Minibinder variants against an Acidilobus ArnR1-like protein

The target is an ArnR1-like winged helix-turn-helix domain-containing protein from Acidilobus.

Target sequence: MEQVLSRSPPRSRLKIYYDVLKSIADENGRARFSHVLSSANLPYDRFIMYLSELEEKGFIIEERGNDGNYLVLTEKGMNFYRELRRMDYFLRGFGLSL

Starting binder sequence: MEKAIKRAERIIDRLYKDREALEYLLEQIEAYEPYFEIFDDDDDLERFLRRLKRYVKRKLRKM

In silico complex, binder last:
Amino acid sequence: MEQVLSRSPPRSRLKIYYDVLKSIADENGRARFSHVLSSANLPYDRFIMYLSELEEKGFIIEERGNDGNYLVLTEKGMNFYRELRRMDYFLRGFGLSL
Amino acid sequence: MEKAIKRAERIIDRLYKDREALEYLLEQIEAYEPYFEIFDDDDDLERFLRRLKRYVKRKLRKM
């Protein structure tokens, strides 16, 4: 228990991963770095930390394009995103969510 | 947390009435539980899933 009071409770690591992966998946698996950063709603240093974790796990790779940097879901990343999406749907059936 | 668990138990009692449905539900819980362990994620959701798993197993034993 703990609530403390903070303005809003922080998102769990799994929820942050889900939000990041979803923002890329919604752009057909390849999204501008700035779009993903903005969508994550995180300070830059925390975003970089979570992005590094997702890259280390093999879910996201960086791609340099002619007009800037992109983040791309690997096949492993897309599969992981789909599992998180199913888990979210399952939890919502019991009135919860990621 | 206890209210969410009680509500979920009532949902299970109402919607998952036969062995096949309960076995499917157990399978789903078991598929998702490791994600909270692997990512060392805090929380209420992991505890919630563990309590649901226990409840579903108990119902299966009574059938």
């Amino acid at each position: 228990m703990e609530q403390v009071l903070s303005r809003s409770p922080p998102r769990s690591r799994l929820k942050i991963y889900y939000d990041v992966l979803k923002s890329i998946a919604d752009e057909n698996g390849r999204a501008r770095f700035s779009h993903v950063l903005s969508s994550a709603n995180l300070p830059y240093d925390r975003f970089i930390m979570y992005l590094s974790e997702l890259e280390e796990k093999g879910f996201i790779i960086e791609e340099r394009g002619n007009d800037g940097n992109y983040l791309v879901l690997t096949e492993k990343g897309m599969n992981f995103y789909r599992e998180l999406r199913r888990m979210d749907y399952f939890l919502r059936g019991f009135g919860l969510s990621l | 947390m206890e209210k969410a668990i009680k509500r979920a138990e009532r949902i299970i009692d109402r919607l998952y009435k036969d062995r096949e449905a309960l076995e499917y539900l157990l399978e789903q819980i078991e598929a998702y539980e490791p994600y909270f362990e692997i990512f060392d994620d805090d929380d209420d959701l992991e505890r919630f899933l563990r309590r649901l798993k226990r409840y579903v197993k108990r119902k299966l034993r009574k059938m």

Every structure and outcome here is computed rather than measured.

The first variant applies F36W+F48W to the starting binder. F36, on helix 2, rests against target L14 and M87, and F48, on helix 3, against target F94 and L96. Variant F36W+F48W gives a large loss in predicted affinity. W48 adds target L91, but W36 has no stable contact and binder L52 leaves target F94. Tryptophan may be too bulky at position 36, though the two effects are not separated.

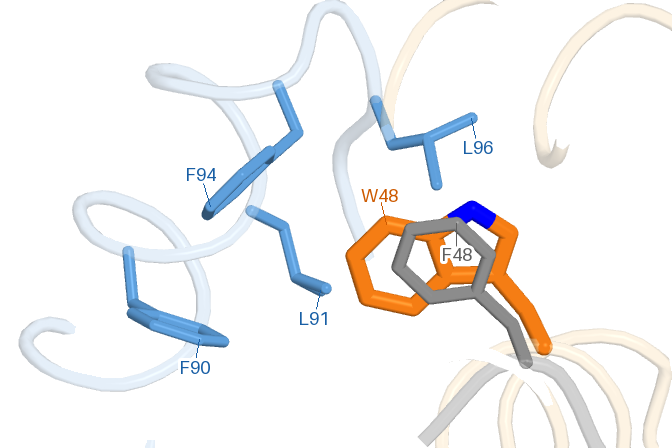
F48W, with the old side chain in gray, the new one in orange, and target F90, L91, F94 and L96 in blue. These views use one predicted model apiece and draw its polar contacts as dashes; a bond that most other predictions lack is treated as absent in the text.

Next is I12F+I29F. I12, on helix 1, touches target F94, and I29, on helix 2, touches target F90. Note on I12F+I29F: predicted binding goes down sharply. Both phenylalanines keep those partners, but binder D41 loses its hydrogen bonds to target S12 and the L14 backbone. The added bulk may disturb how the binder sits.

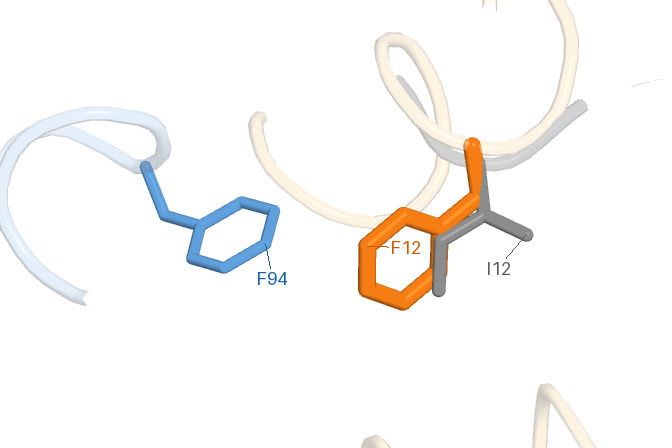
I12F beside target F94.

A8W+Y35H+L45V changes one residue in each helix. A8 meets target F94, Y35 meets target F80, E83 and M87, and L45 meets target L91 and L96. The combination appears strongly detrimental to predicted binding. The binder cannot be placed reliably on the target, so no contacts are available to explain the loss.

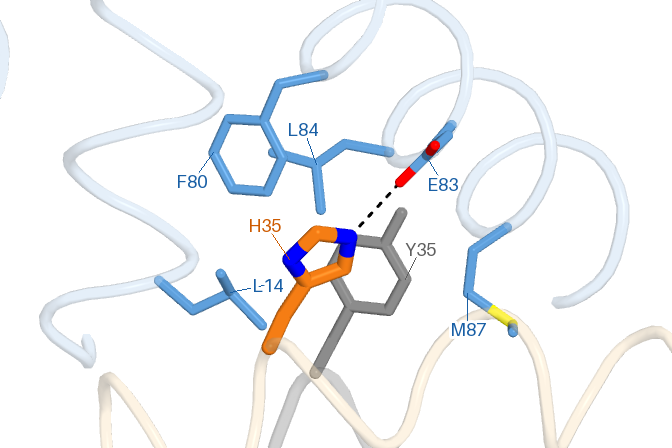
Y35H with target L14, F80, E83, L84 and M87.

Y32V+F39L+F48Y replaces three aromatics. Y32, on helix 2, lies against target M87 and F90, and F48 against target F94 and L96. F39, also on helix 2, contacts target L14, Y17, K57 and F80, and its backbone hydrogen-bonds to target R13. Compared with the running best, this binder shows a large loss of predicted affinity. On the target, V32 keeps only M87, L39 only L14 and Y48 only L96. The smaller side chains at 32 and 39 probably cover too little surface.

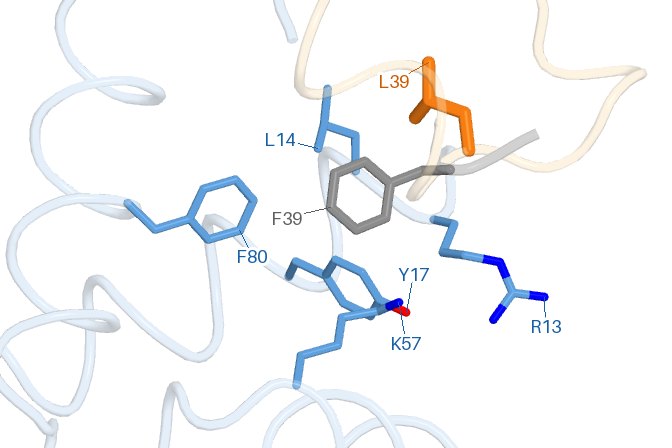
F39L with target R13, L14, Y17, K57 and F80.

Y16P+D41W alters the loops. Y16 grazes target F94, while D41 hydrogen-bonds to target S12 and the backbone of R13 and L14. Variant Y16P+D41W gives a steep loss in predicted affinity. Neither new residue holds a contact. Aspartate suits the exposed backbone amides at the start of a helix, and tryptophan likely cannot fill that role. The proline may also contribute.

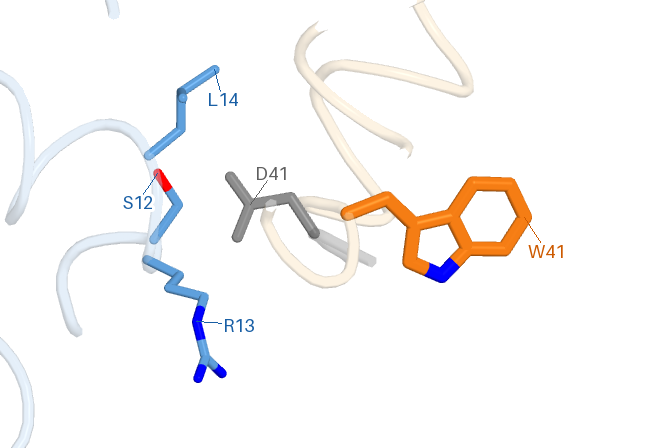
D41W with target S12, R13 and L14.

Y35I is a single mutation of the helix 2 tyrosine that touches target F80, E83 and M87. Note on Y35I: predicted binding goes up, and the variant becomes the running best. I35 keeps those partners and adds target L14 and L84. Binder I38 gains target F80 and a backbone hydrogen bond to target K57, while binder F39 leaves both residues and binder D41 loses its bond to target S12. A branched aliphatic side chain seems to fit this mostly nonpolar patch better than a phenol.

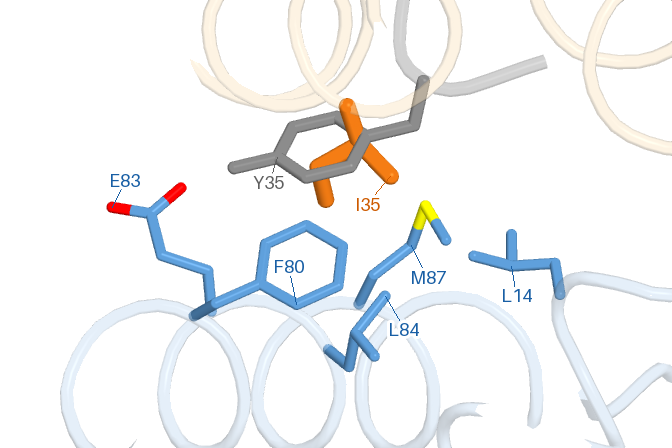
Y35I with target L14, F80, E83, L84 and M87.

F36Q+F48W+K53R is built on the Y35I binder. F36 contacts target L14 and M87, F48 contacts target L91 and L96, and K53, on helix 3, has no regular partner. The set appears strongly detrimental to modelled binding. W48 adds target F94, but neither Q36 nor R53 engages the target, and binder I35 loses target L84. Looser packing along helix 2 may be the cause in this background.

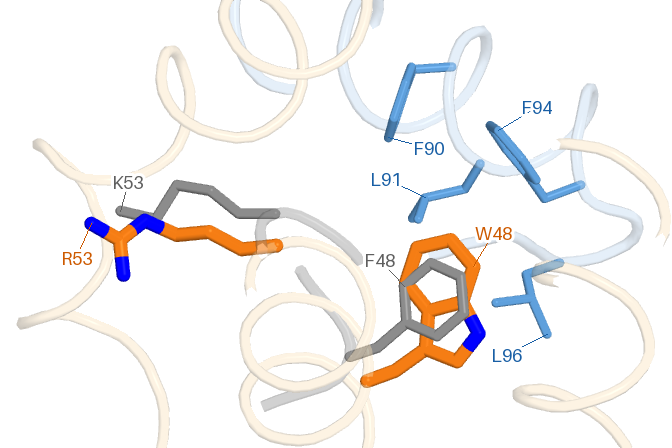
F48W and K53R with target F90, L91, F94 and L96.

A8I+I35V enlarges one side chain and trims another. A8 faces target F94, and I35 sits among target L14, F80, E83, L84 and M87. Against the running best, this binder shows a large loss of computed affinity. I8 adds target L96, V35 gives up target E83 and M87, and binder L52 leaves target F94. Valine may be too short, isoleucine may crowd position 8, or both.

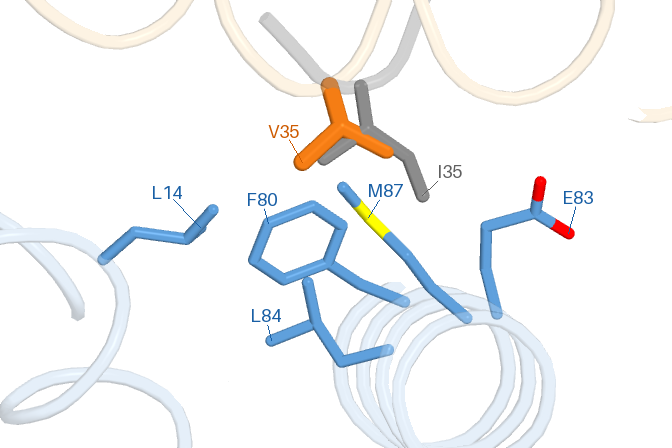
I35V with target L14, F80, E83, L84 and M87.

I29F+L49V changes I29, which touches target F90, and helix 3 residue L49, which only brushes target M87, F90 and L91. The variant gives a loss in predicted affinity. F29 finds no new partner, V49 has no lasting contact, and binder L52 again leaves target F94. A ring at 29 seems to offer little, and shortening 49 may leave a gap.

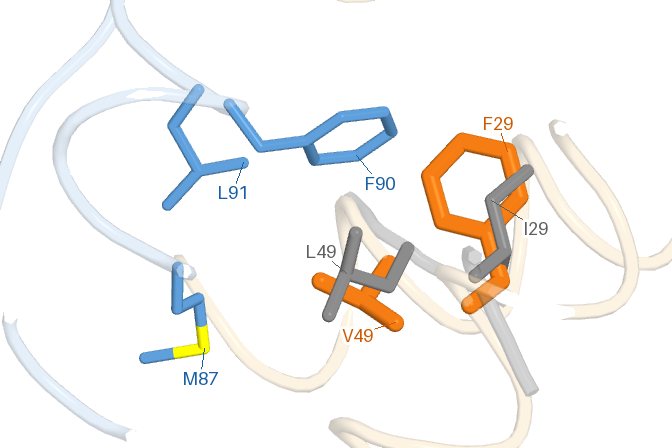
I29F and L49V with target M87, F90 and L91.

Next is R7K+Y32F+F48M. R7, on helix 1, skims target G95, Y32 lies against target R86, M87 and F90, and F48 against target L91 and L96. Note on this set: predicted binding stays about the same, and the running best stands. K7 and F32 reproduce the old contacts, M48 loses target L91, and binder Y16 replaces binder L52 on target F94. These modest changes may offset one another.

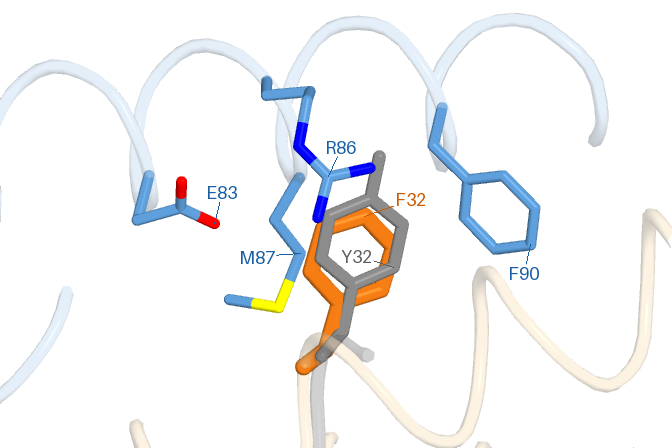
Y32F with target E83, R86, M87 and F90.

A31K+F39Y+L49F spans helices 2 and 3. A31 grazes target E83, F39 contacts target R13, L14 and Y17, and L49 is just within reach of target M87, F90 and L91. The combination appears beneficial to predicted binding and is carried forward. F49 now sits firmly against those same residues, Y39 keeps target R13 and L14, and binder F48 gains target F94. K31 brings a positive charge near target R86, which is normally unfavorable. Fuller packing at 49 is the likeliest source of the gain, though it is not isolated.

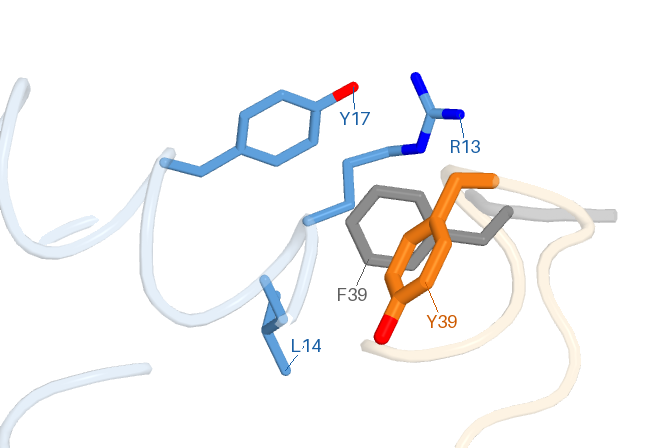
F39Y with target R13, L14 and Y17.

Y16D+Y32F replaces two tyrosines. Y16 lightly touches target F94, and Y32 now contacts target E83, R86, M87 and F90. Compared with the running best, this binder shows a loss of predicted affinity. D16 has no stable contact, F32 loses target E83, and binder F48 leaves target F94. Y32F was tolerated in an earlier combination, which points tentatively to D16, although the hydroxyl at 32 may matter more here.

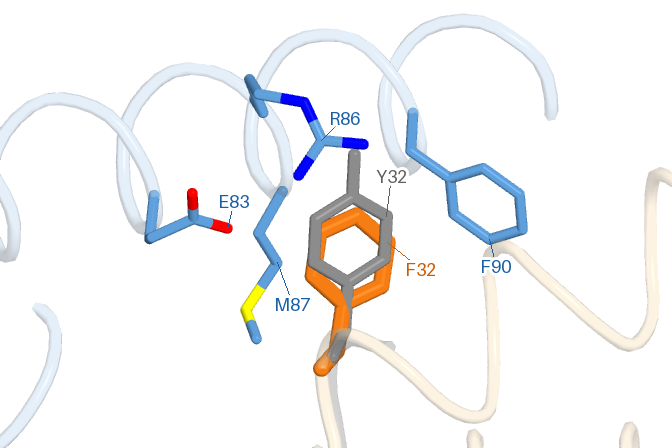
Y32F beside target E83, R86, M87 and F90.

F36Q+F48W returns without K53R, on the binder that now carries A31K+F39Y+L49F. F36 touches target L14 and M87, and F48 touches target L91, F94 and L96. The variant gives a gain in predicted affinity and becomes the running best. Q36 holds target M87, W48 adds target F90, and binder Y39 gains target K57, F59 and F80, although binder I35 loses target F80 and L84. The broad indole plausibly covers more nonpolar surface. The reversal from the earlier loss may reflect the new neighbors or the absence of K53R.

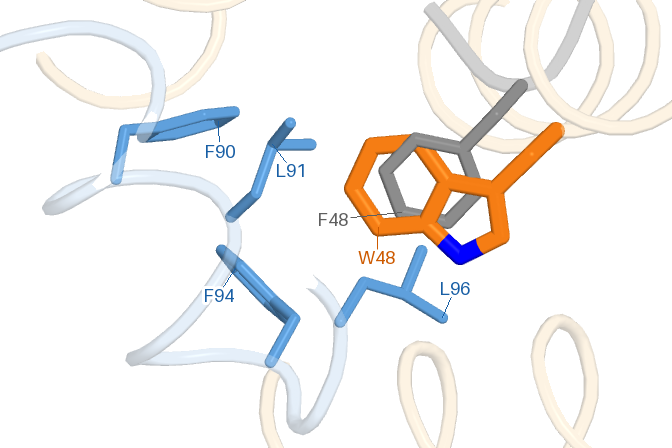
F48W with target F90, L91, F94 and L96.

A8G+I38K changes A8, which rests on target F94, and helix 2 residue I38, which now only skims target R13. Note on A8G+I38K: predicted binding goes up, and both mutations are kept. G8 scarcely reaches target F94 and K38 has no regular partner, but binder L52 settles onto target F94. Removing the methyl at 8 may make room for this, though the contacts do not establish which mutation helps.

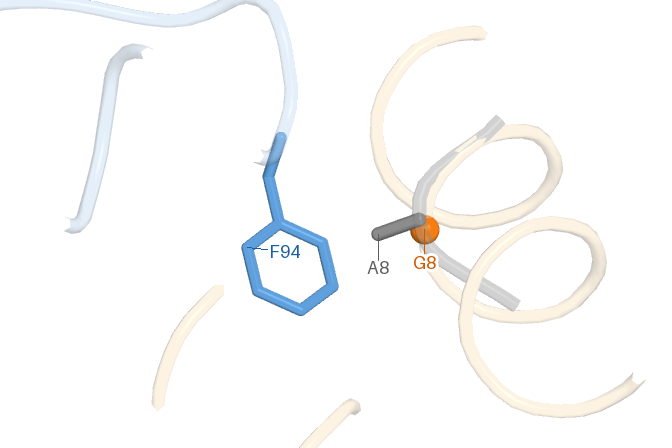
A8G beside target F94.

Next is Y32V+L45Q. Y32 covers target R86, M87 and F90, and L45, on helix 3, meets target L91. The pair appears strongly detrimental to predicted binding. V32 loses target R86, and Q45 only grazes target M87, L91 and S97. Binder D40 also loses hydrogen bonds to target S12 and the L14 backbone. Removing the ring and placing an amide against nonpolar residues could each loosen the interface.

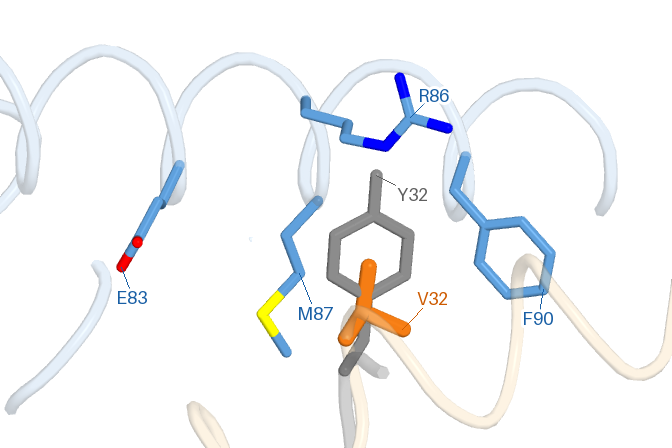
Y32V with target E83, R86, M87 and F90.

L45H+L52E replaces the helix 3 leucines that touch target L91 and F94, respectively. Against the running best, this binder shows a large loss of modelled affinity. Neither new residue keeps a contact and the binder shifts, so that its R7, I11 and Q36 leave target G95, F94 and M87, respectively. Polar or charged side chains probably suit this hydrophobic face poorly.

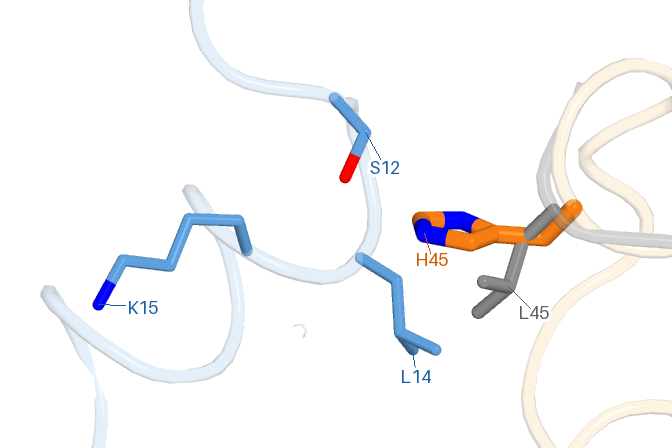
L45H, with the old binder laid onto the new pose and target S12, L14 and K15 drawn.

The overall best carries A8G+A31K+Y35I+F36Q+I38K+F39Y+F48W+L49F. It is predicted to bind far better than the start, and its interface is modelled with confidence.

Final binder sequence: MEKAIKRGERIIDRLYKDREALEYLLEQIEKYEPIQEKYDDDDDLERWFRRLKRYVKRKLRKM

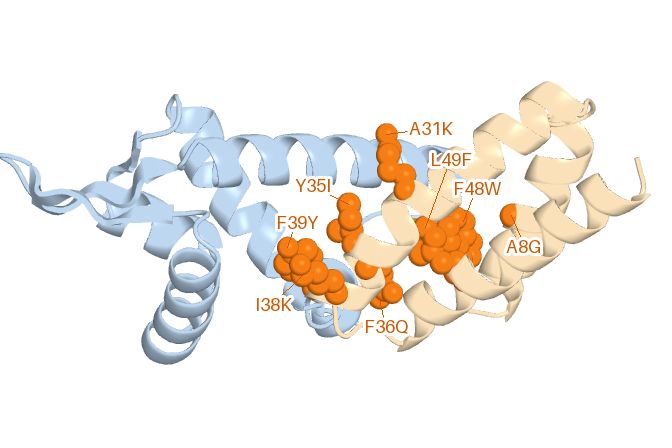
The final complex, with the target in pale blue, the binder in pale orange and the side chains that differ from the start as orange spheres.

The predictions favor broad hydrophobic coverage of target M87, F90, L91, F94 and L96. Binder Y32, W48 and F49 supply large aromatic surfaces, supported by aliphatic I11, I12, L25, L45 and L52. At binder position 35, facing target E83 and M87, isoleucine is favored over tyrosine, the only gain traced to a single mutation. Binder Q36 and W48 are favored together in just one of the two settings tried.

The predictions also favor an aromatic at binder position 39, against target Y17, K57, F59 and F80. Beside it, binder aspartates D40 and D41 provide hydrogen bonds to target S12 and the backbone of R13 and L14. Binder position 8 does best when small.

The binder changes to avoid, all inferred from combined mutations, are extra bulk at 8, 12 or 29, tryptophan at 36 or 41, valine at 32, 35 or 49, leucine at 39, proline or aspartate at 16, and polar side chains at 45 or 52.